# Side-chain replacements in a minibinder against a Chloroflexota thioredoxin family protein

Target, a thioredoxin family protein (possibly one domain of it) from a Chloroflexota bacterium: MRVELLWSAGCPHAREARALVDEVARALRLSPRVAEIAVEDEAAGRRLCFPGSPTIRVDGVDVEPGWEPCSDCTPRCRVYSTPAGLSGLPERGWVERALRSAAP

Starting binder, 78 residues: QSKISKEAIEEIEEKFKDASERNQKKAKSIIEEIKKRGKISFKEKEELLKLILNAKMEKGKEPSKEEVEELLEFFNKQ

A model of the two together, with the target as the first chain:
């Protein structure tokens, strides 16, 4: 399976998002291919349908349940609405479900 | 929706002091509804936080980790 971590410079949670992917993959005994993709400008954001930093995709699918396409897709910091409140990171359970669903 | 203090509303308003006229208009619309009710919904928290972050990005400055975490904590406490 392929995991994409999309991020923009200056947004603070990219390292934490990578750590979250690594931790969940380890717990599930999986070895995903992780690509870290810098989104440097508005054109890249539109090409990649980038809703903000960090974004995690598993086999091209965003881990957030019910995520919606961005309207302007500019490099920016993403806000996640989680059951625990507003967060700069997706829920661990969303990442876990995505990796389990993509596992061989 | 949760109750929100006048002081918290003033703190939110200060975040838009130097924002573009467009961002100030969007924030003012949301804040006026909050003032009328004295309460803030989860959706309004999300929208205001996004607008604050957009205002910082407009100035070409990325918010620090500490700033984002402080804003998250502030809104999650409301």
């Amino acid at each position: 399976m392929r995991v994409e971590l999309l991020w923009s410079a200056g947004c603070p949670h990219a390292r934490e998002a990578r750590a979250l992917v690594d931790e969940v993959a380890r717990a599930l005994r999986l070895s995903p291919r992780v690509a870290e993709i810098a989104v440097e400008d508005e054109a890249a954001g539109r090409r990649l349908c980038f809703p903000g930093s960090p974004t995690i995709r598993v086999d091209g699918v965003d881990v957030e349940p019910g995520w919606e396409p961005c309207s302007d897709c500019t490099p920016r910091c993403r806000v996640y609405s989680t059951p625990a409140g507003l967060s700069g990171l997706p829920e661990r359970g969303w990442v876990e479900r995505a990796l389990r669903s993509a596992a061989p | 929706q949760s109750k929100i203090s006048k002081e918290a509303i003033e703190e939110i308003e200060e975040k838009f002091k130097d924002a573009s006229e467009r961002n100030q208009k969007k924030a003012k619309s949301i804040i006026e509804e909050i003032k009328k009710r004295g309460k803030i919904s989860f959706k309004e928290k999300e929208e205001l936080l996004k607008l604050i972050l957009n205002a910082k990005m407009e100035k070409g400055k990325e918010p620090s980790k500490e700033e984002v975490e402080e804003l998250l904590e502030f809104f999650n406490k409301q």

The site consisted mostly of target loops: G10, P12 and H13, with helical E16 nearby, and a longer stretch from T74 to G88. The binder met it mainly with helices 3 and 4. From helix 3, F42, E46, L49 and K50 covered the region around target V79, S81 and L86, while L53 and M57 reached target C77 and R76. From helix 4, L72 and N76 lay against target L86, and K65 and V68 faced the target's P12–E16 segment.

Nothing was tested at the bench; all structures and effects on binding are a model's predictions. Each mutant was built on, and compared with, the best design so far, called the incumbent.

## L72F

Carrying L72F, the binder was predicted to bind the target more readily. The leucine in helix 4 had touched target L86 and S87; phenylalanine kept both and also reached target V79 and G88. The broad ring probably covered this nonpolar patch more completely. The mutant became the incumbent.

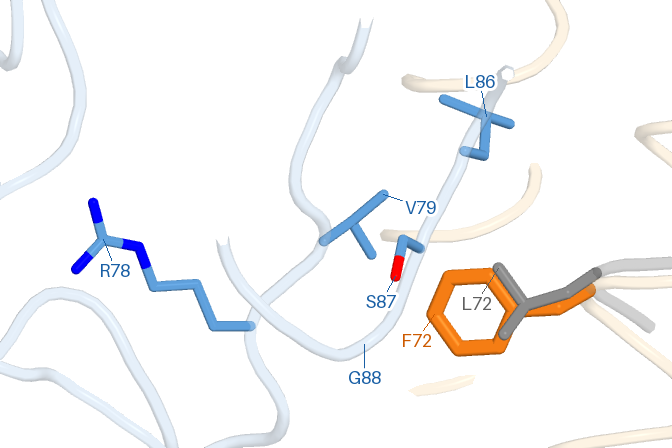
L72F beside target R78, V79, L86, S87 and G88, with the old side chain gray, the new one orange and target residues blue. The close-ups each come from a single predicted structure, whose polar contacts are dashed; the text follows the consensus of the predictions, so the two can differ.

## N54G

Against the incumbent, N54G was a likely tie on predicted binding. Glycine gave up the hydrogen bond from this helix 3 position to target R76, while binder L53 settled against target C77. Either the bond was worth little or the new contact offset it. N54 stayed.

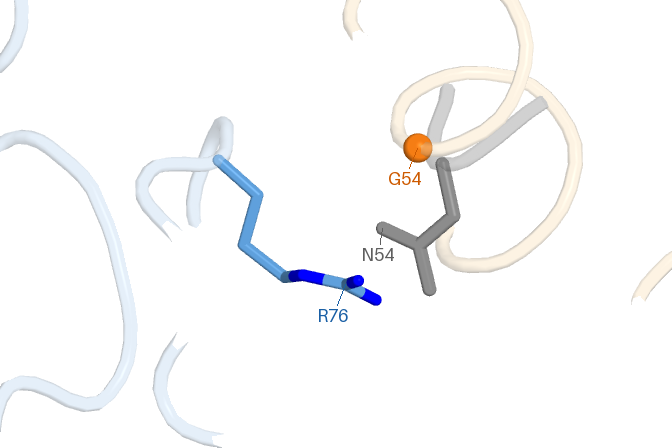
N54G with target R76.

## L49Y

For L49Y, computed affinity was far lower. The helix 3 leucine had rested against target V79 and L86, and with tyrosine the model found no convincing arrangement of the complex. A long, rigid ring with a hydroxyl may not have fitted the space, and the replacement was dropped.

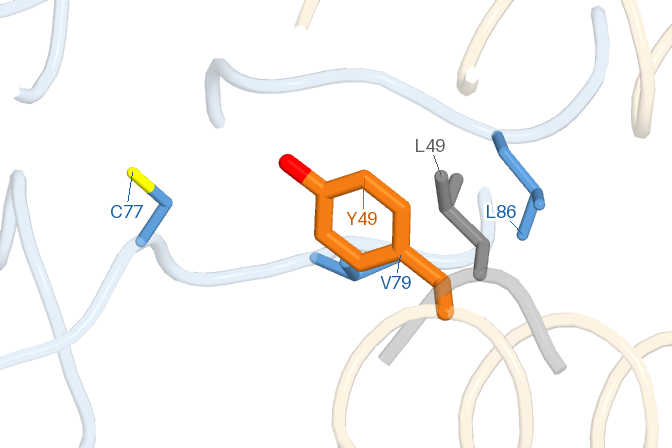
L49Y among target C77, V79 and L86.

## F72N

With F72N, the binder was expected to bind much less readily. Asparagine retained target L86 but lost V79, S87 and G88. A short polar amide was presumably a poor cover for the surface the ring had buried, so F72 remained.

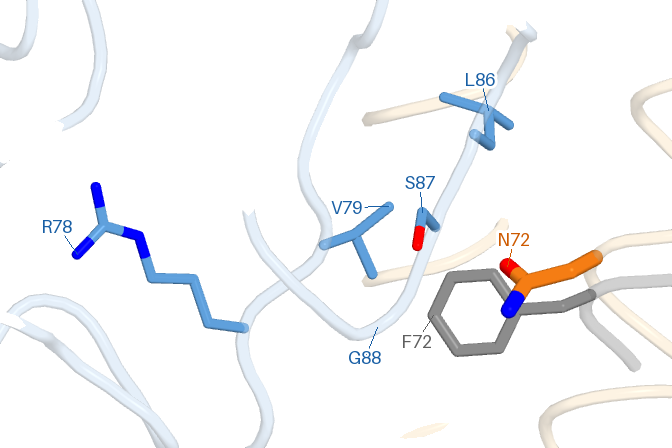
F72N near target R78, V79, L86, S87 and G88.

## K45E

K45E lost heavily to the incumbent in predicted binding. Lysine and glutamate alike only grazed target L86 from helix 3, and binder L53 gained contact with target C77, so the contacts did not explain the loss. The charge reversal may have mattered, perhaps by adding an acid beside binder E46. K45 was kept.

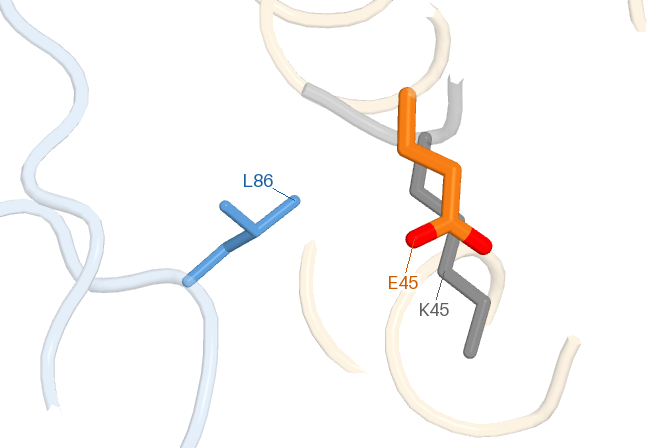
K45E with target L86.

## N76S

Modelled affinity was lower for N76S. Near the end of helix 4, asparagine had leaned on target L86 and hydrogen-bonded to its backbone; serine, probably too short, made no lasting contact. Binder F72 also lost target V79. New contacts from helix 3 to target C77 apparently did not compensate, and N76 stayed.

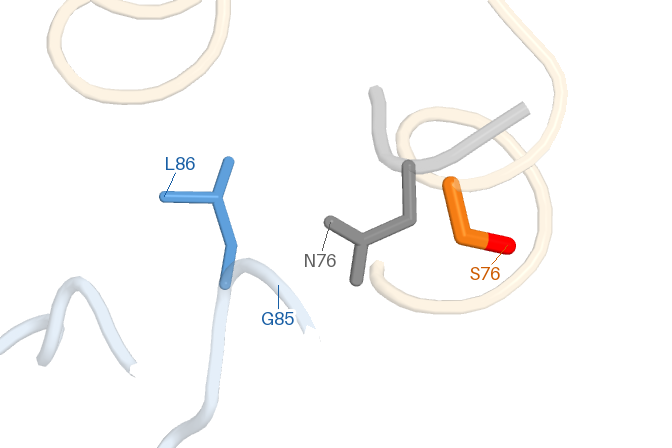
N76S beside target G85 and L86.

## E33K

Bearing E33K, the binder was predicted to bind about as before. This helix 2 position had no steady contact with the target as either residue, which probably explains why reversing its charge mattered little. The incumbent was unchanged.

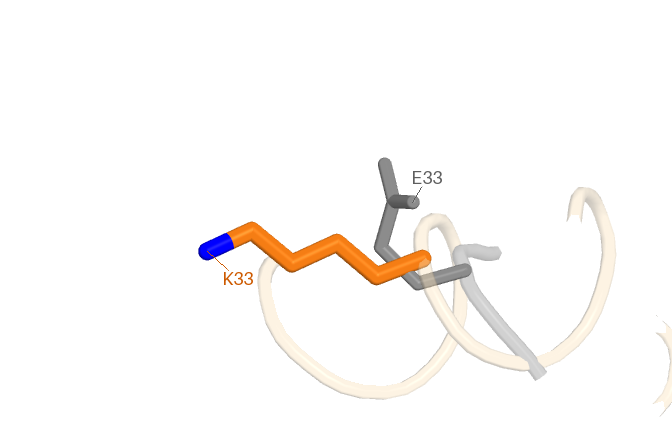
E33K, with no target residue close enough to draw.

## L49S

Against the incumbent, L49S likely lost on modelled binding. Serine still touched target V79 but not L86, and binder E46 lost L86 as well, although helix 4 picked up some contacts. Together with the tyrosine result, this suggested a need for a medium-sized nonpolar side chain. L49 was retained.

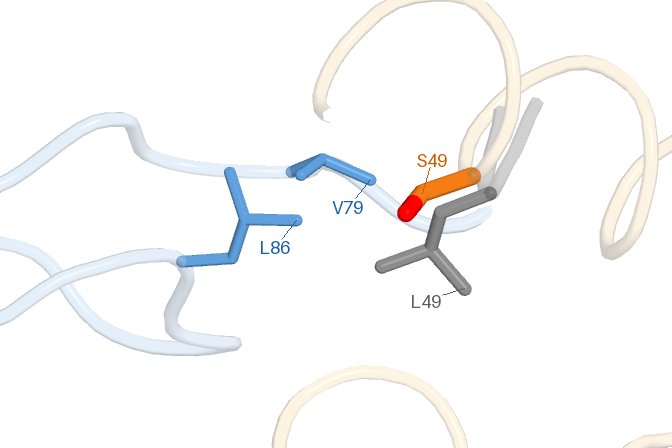
L49S with target V79 and L86.

## E46D

E46D had far lower predicted affinity. From helix 3, glutamate had hydrogen-bonded to target S81 and lain against L86, whereas aspartate only skimmed V79, S81 and L86. The charge was the same, so losing a methylene's reach was the likely cause. The mutant was set aside.

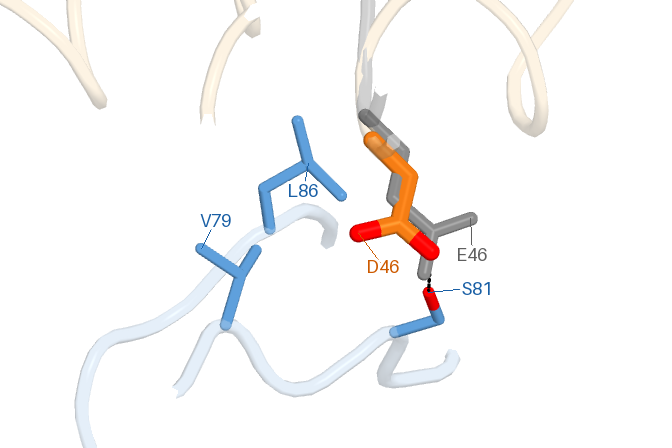
E46D facing target V79, S81 and L86.

## L53F

Given L53F, the binder was expected to bind more readily. In the incumbent, this helix 3 leucine had only brushed target C77 and V79. Phenylalanine made firm contact with both and with target R76, apparently filling space that leucine had left open. F53 was carried forward alongside F72.

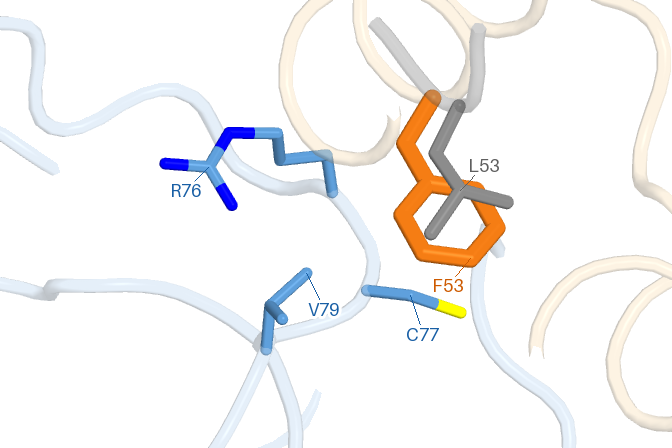
L53F against target R76, C77 and V79.

## K50Q, M57L, E62L and F72W

Together, K50Q, M57L, E62L and F72W fell far behind the incumbent in predicted binding. No reliable complex emerged. Previously, binder K50 had touched target R76 and V79, M57 had met target P75 and R76, loop residue E62 had reached target A9, and F72 had covered its patch around target L86. Tryptophan may have been too bulky, but no single replacement could be blamed. None was kept.

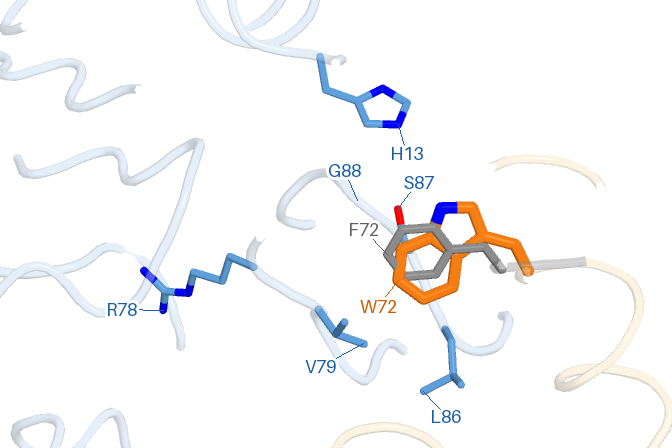
F72W near target H13, R78, V79, L86, S87 and G88.

## L49N

Computed affinity was far lower with L49N. Leucine's contact with target V79 gave way to a complex the model could not place with confidence. Asparagine is close to leucine in size, which suggested that nonpolar character mattered here as well as fit. L49 stayed.

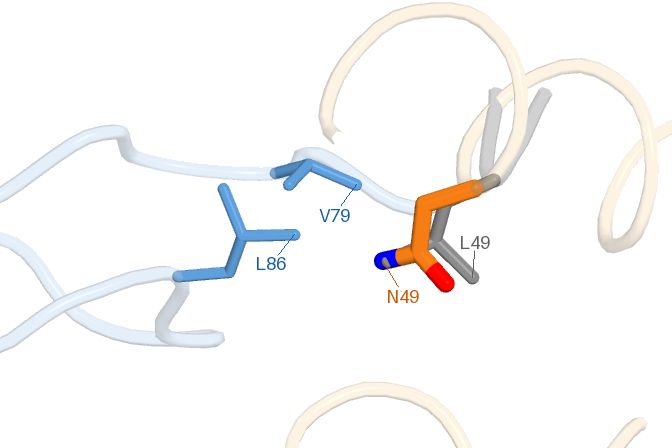
L49N beside target V79 and L86.

## E46H

With E46H, the binder was predicted to bind more readily. Histidine preserved glutamate's hydrogen bond to target S81 and its contact with L86, then added contact with target V79 and a hydrogen bond to its backbone. Unlike aspartate, the imidazole seemed to offer enough reach, along with a flat face and polar nitrogens suited to this mixed surface. The mutant became the incumbent even though binder K65 lost its salt bridge to target E16.

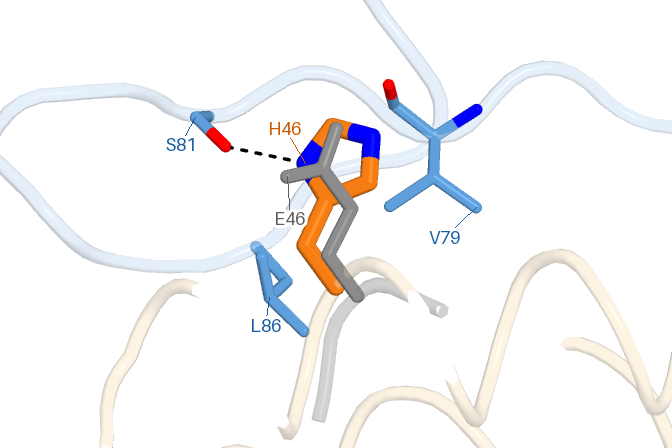
E46H with target V79, S81 and L86.

## K50W

Against the incumbent, K50W was a predicted loss on binding. Tryptophan kept this helix 3 position against target R76 and removed a close pairing of positive charges. However, binder F53 lost target R76 and binder M57 lost target T74, so the indole may have displaced its neighbours. K50 remained.

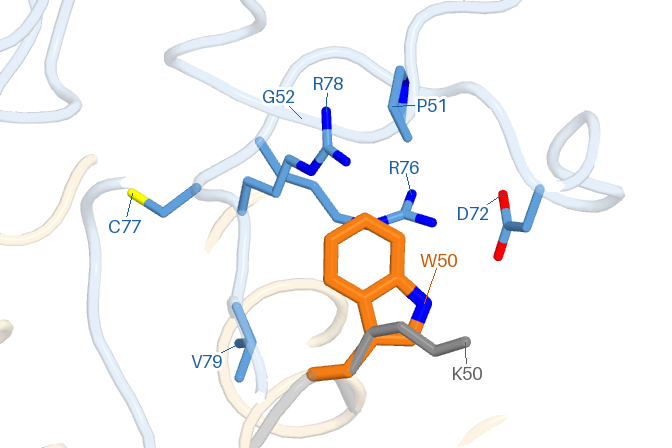
K50W near target P51, G52, D72, R76, C77, R78 and V79.

## F53I

F53I lowered the modelled affinity. Isoleucine held target C77 but let go of R76 and V79, and binder N54 lost a hydrogen bond to target D72. Despite some gains elsewhere, isoleucine, like leucine before it, seemed too small to span the patch. F53 was retained.

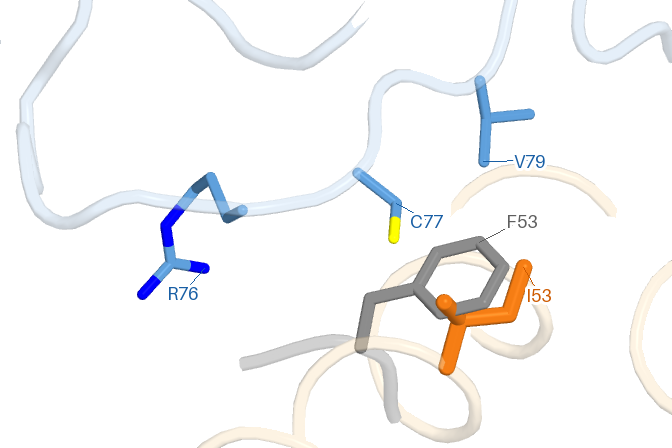
F53I beside target R76, C77 and V79.

## P63M, K65E, F72M and F75H

Carrying P63M, K65E, F72M and F75H, the binder was expected to bind much less readily. In helix 4, E65 still touched target P12 but placed a negative charge near target E16, and M72 kept most of the ring's contacts but lost target G88. Binder positions 63, in the loop, and 75, in helix 4, remained marginal contacts. Charge repulsion and loss of the ring were plausible causes that could not be separated, and the set was discarded.

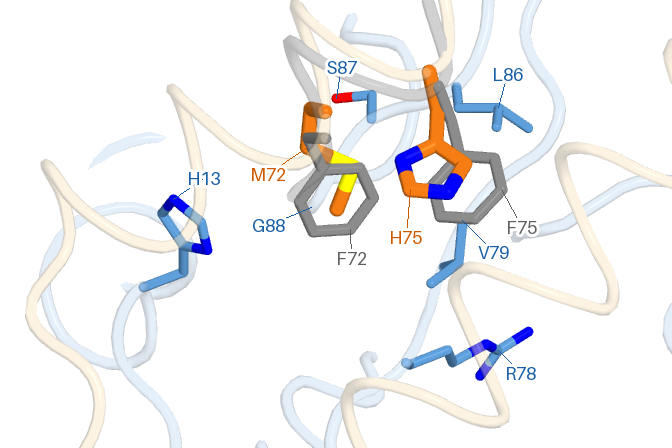
F72M and F75H near target H13, R78, V79, L86, S87 and G88.

## N54S, M57A, E62H and K65R

The combination of N54S, M57A, E62H and K65R likely beat the incumbent on computed binding. Binder S54 kept the hydrogen bond to target R76 but not the one to target D72, and A57 touched target R76 where methionine had met T74. Binder H62 retained target G10 and lost A9. R65 stayed against target P12 and restored the salt bridge to E16.

Binder K50 also no longer sat close to the like charge of target R76. The charge changes may have helped, but no replacement was isolated, and all four entered the incumbent together.

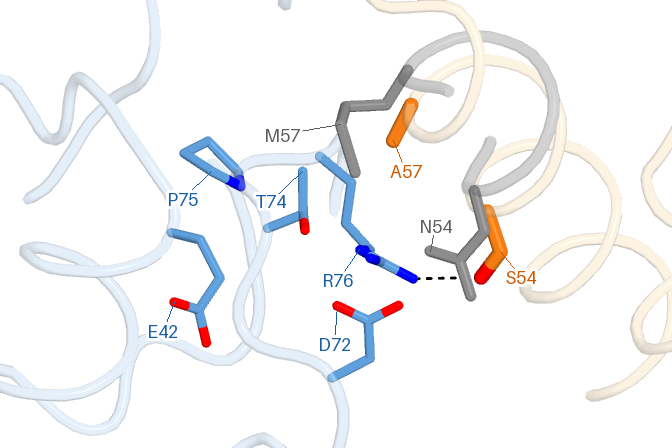
M57A and N54S near target E42, D72, T74, P75 and R76.

## F72N on the updated incumbent

Predicted affinity was again far lower with F72N. Asparagine touched target L86 and S87 but lost V79 and G88, and new contacts from binder L49 and H62 did not make up the difference. The intervening replacements had apparently not reduced the need for nonpolar bulk here, so F72 stayed.

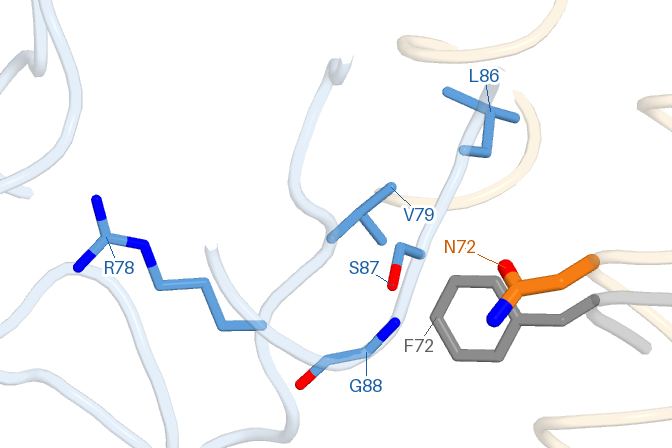
F72N in the updated binder, near target R78, V79, L86, S87 and G88.

## F42L, K50R, H62W and F72Y

With F42L, K50R, H62W and F72Y, the binder was predicted to bind less readily. In helix 3, L42 kept target L86 but lost S81 and G85, and R50 only grazed target V79. Binder Y72 lost V79 while hydrogen-bonding to the backbone of target S87 and G88. Binder W62 spread widely, including over target G10, C11 and P75 through C77. These gains may not have repaid the thinner coverage around target V79 and S81, though the individual effects were unresolved. The incumbent stood.

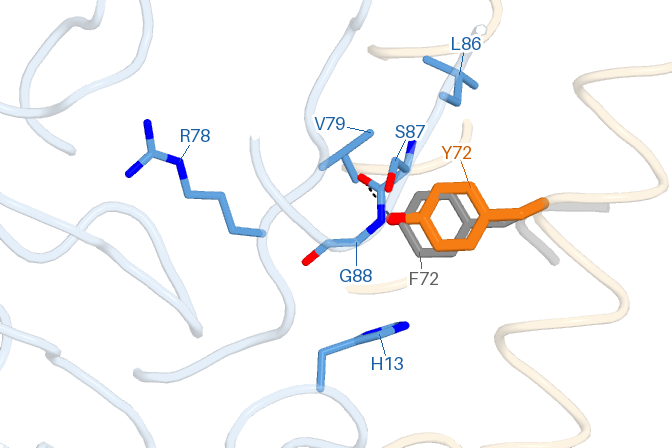
F72Y near target H13, R78, V79, L86, S87 and G88.

## The final design

The best design carried E46H, L53F, N54S, M57A, E62H, K65R and L72F. Its predicted binding was far better than that of the starting binder, and its interface was modelled with confidence.

Final binder: QSKISKEAIEEIEEKFKDASERNQKKAKSIIEEIKKRGKISFKEKHELLKLIFSAKAEKGKHPSREEVEELFEFFNKQ

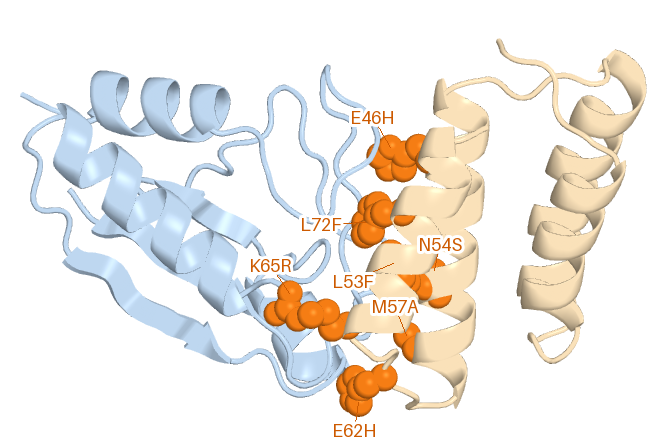
The final complex, with the target pale blue, the binder pale orange and side chains that differ from the start as orange spheres.

## What the predictions favored at this site

The predictions favored close nonpolar coverage of target V79 and L86, extending to C77 on one side and G88 on the other. Phenylalanine was the best residue tried at binder positions 53 and 72, while position 49 preferred leucine to larger, smaller or polar alternatives. Binder F42 covered target S81, G85 and L86, though it was never changed alone.

The favored polar residues were those able to reach their partners: histidine at binder position 46 for target S81 and the V79 backbone, and asparagine at binder position 76 for the L86 backbone. Binder R65 paired with target E16, but its support, like that for S54, A57 and H62, came only from a combined mutant.

The predictions argued against shortening binder positions 46 or 76, using asparagine at 49 or 72, and placing tyrosine at 49, tryptophan at 50 or glutamate at 45. Extra contacts at the edge of the site did not rescue mutants that loosened their hold around target V79 and L86.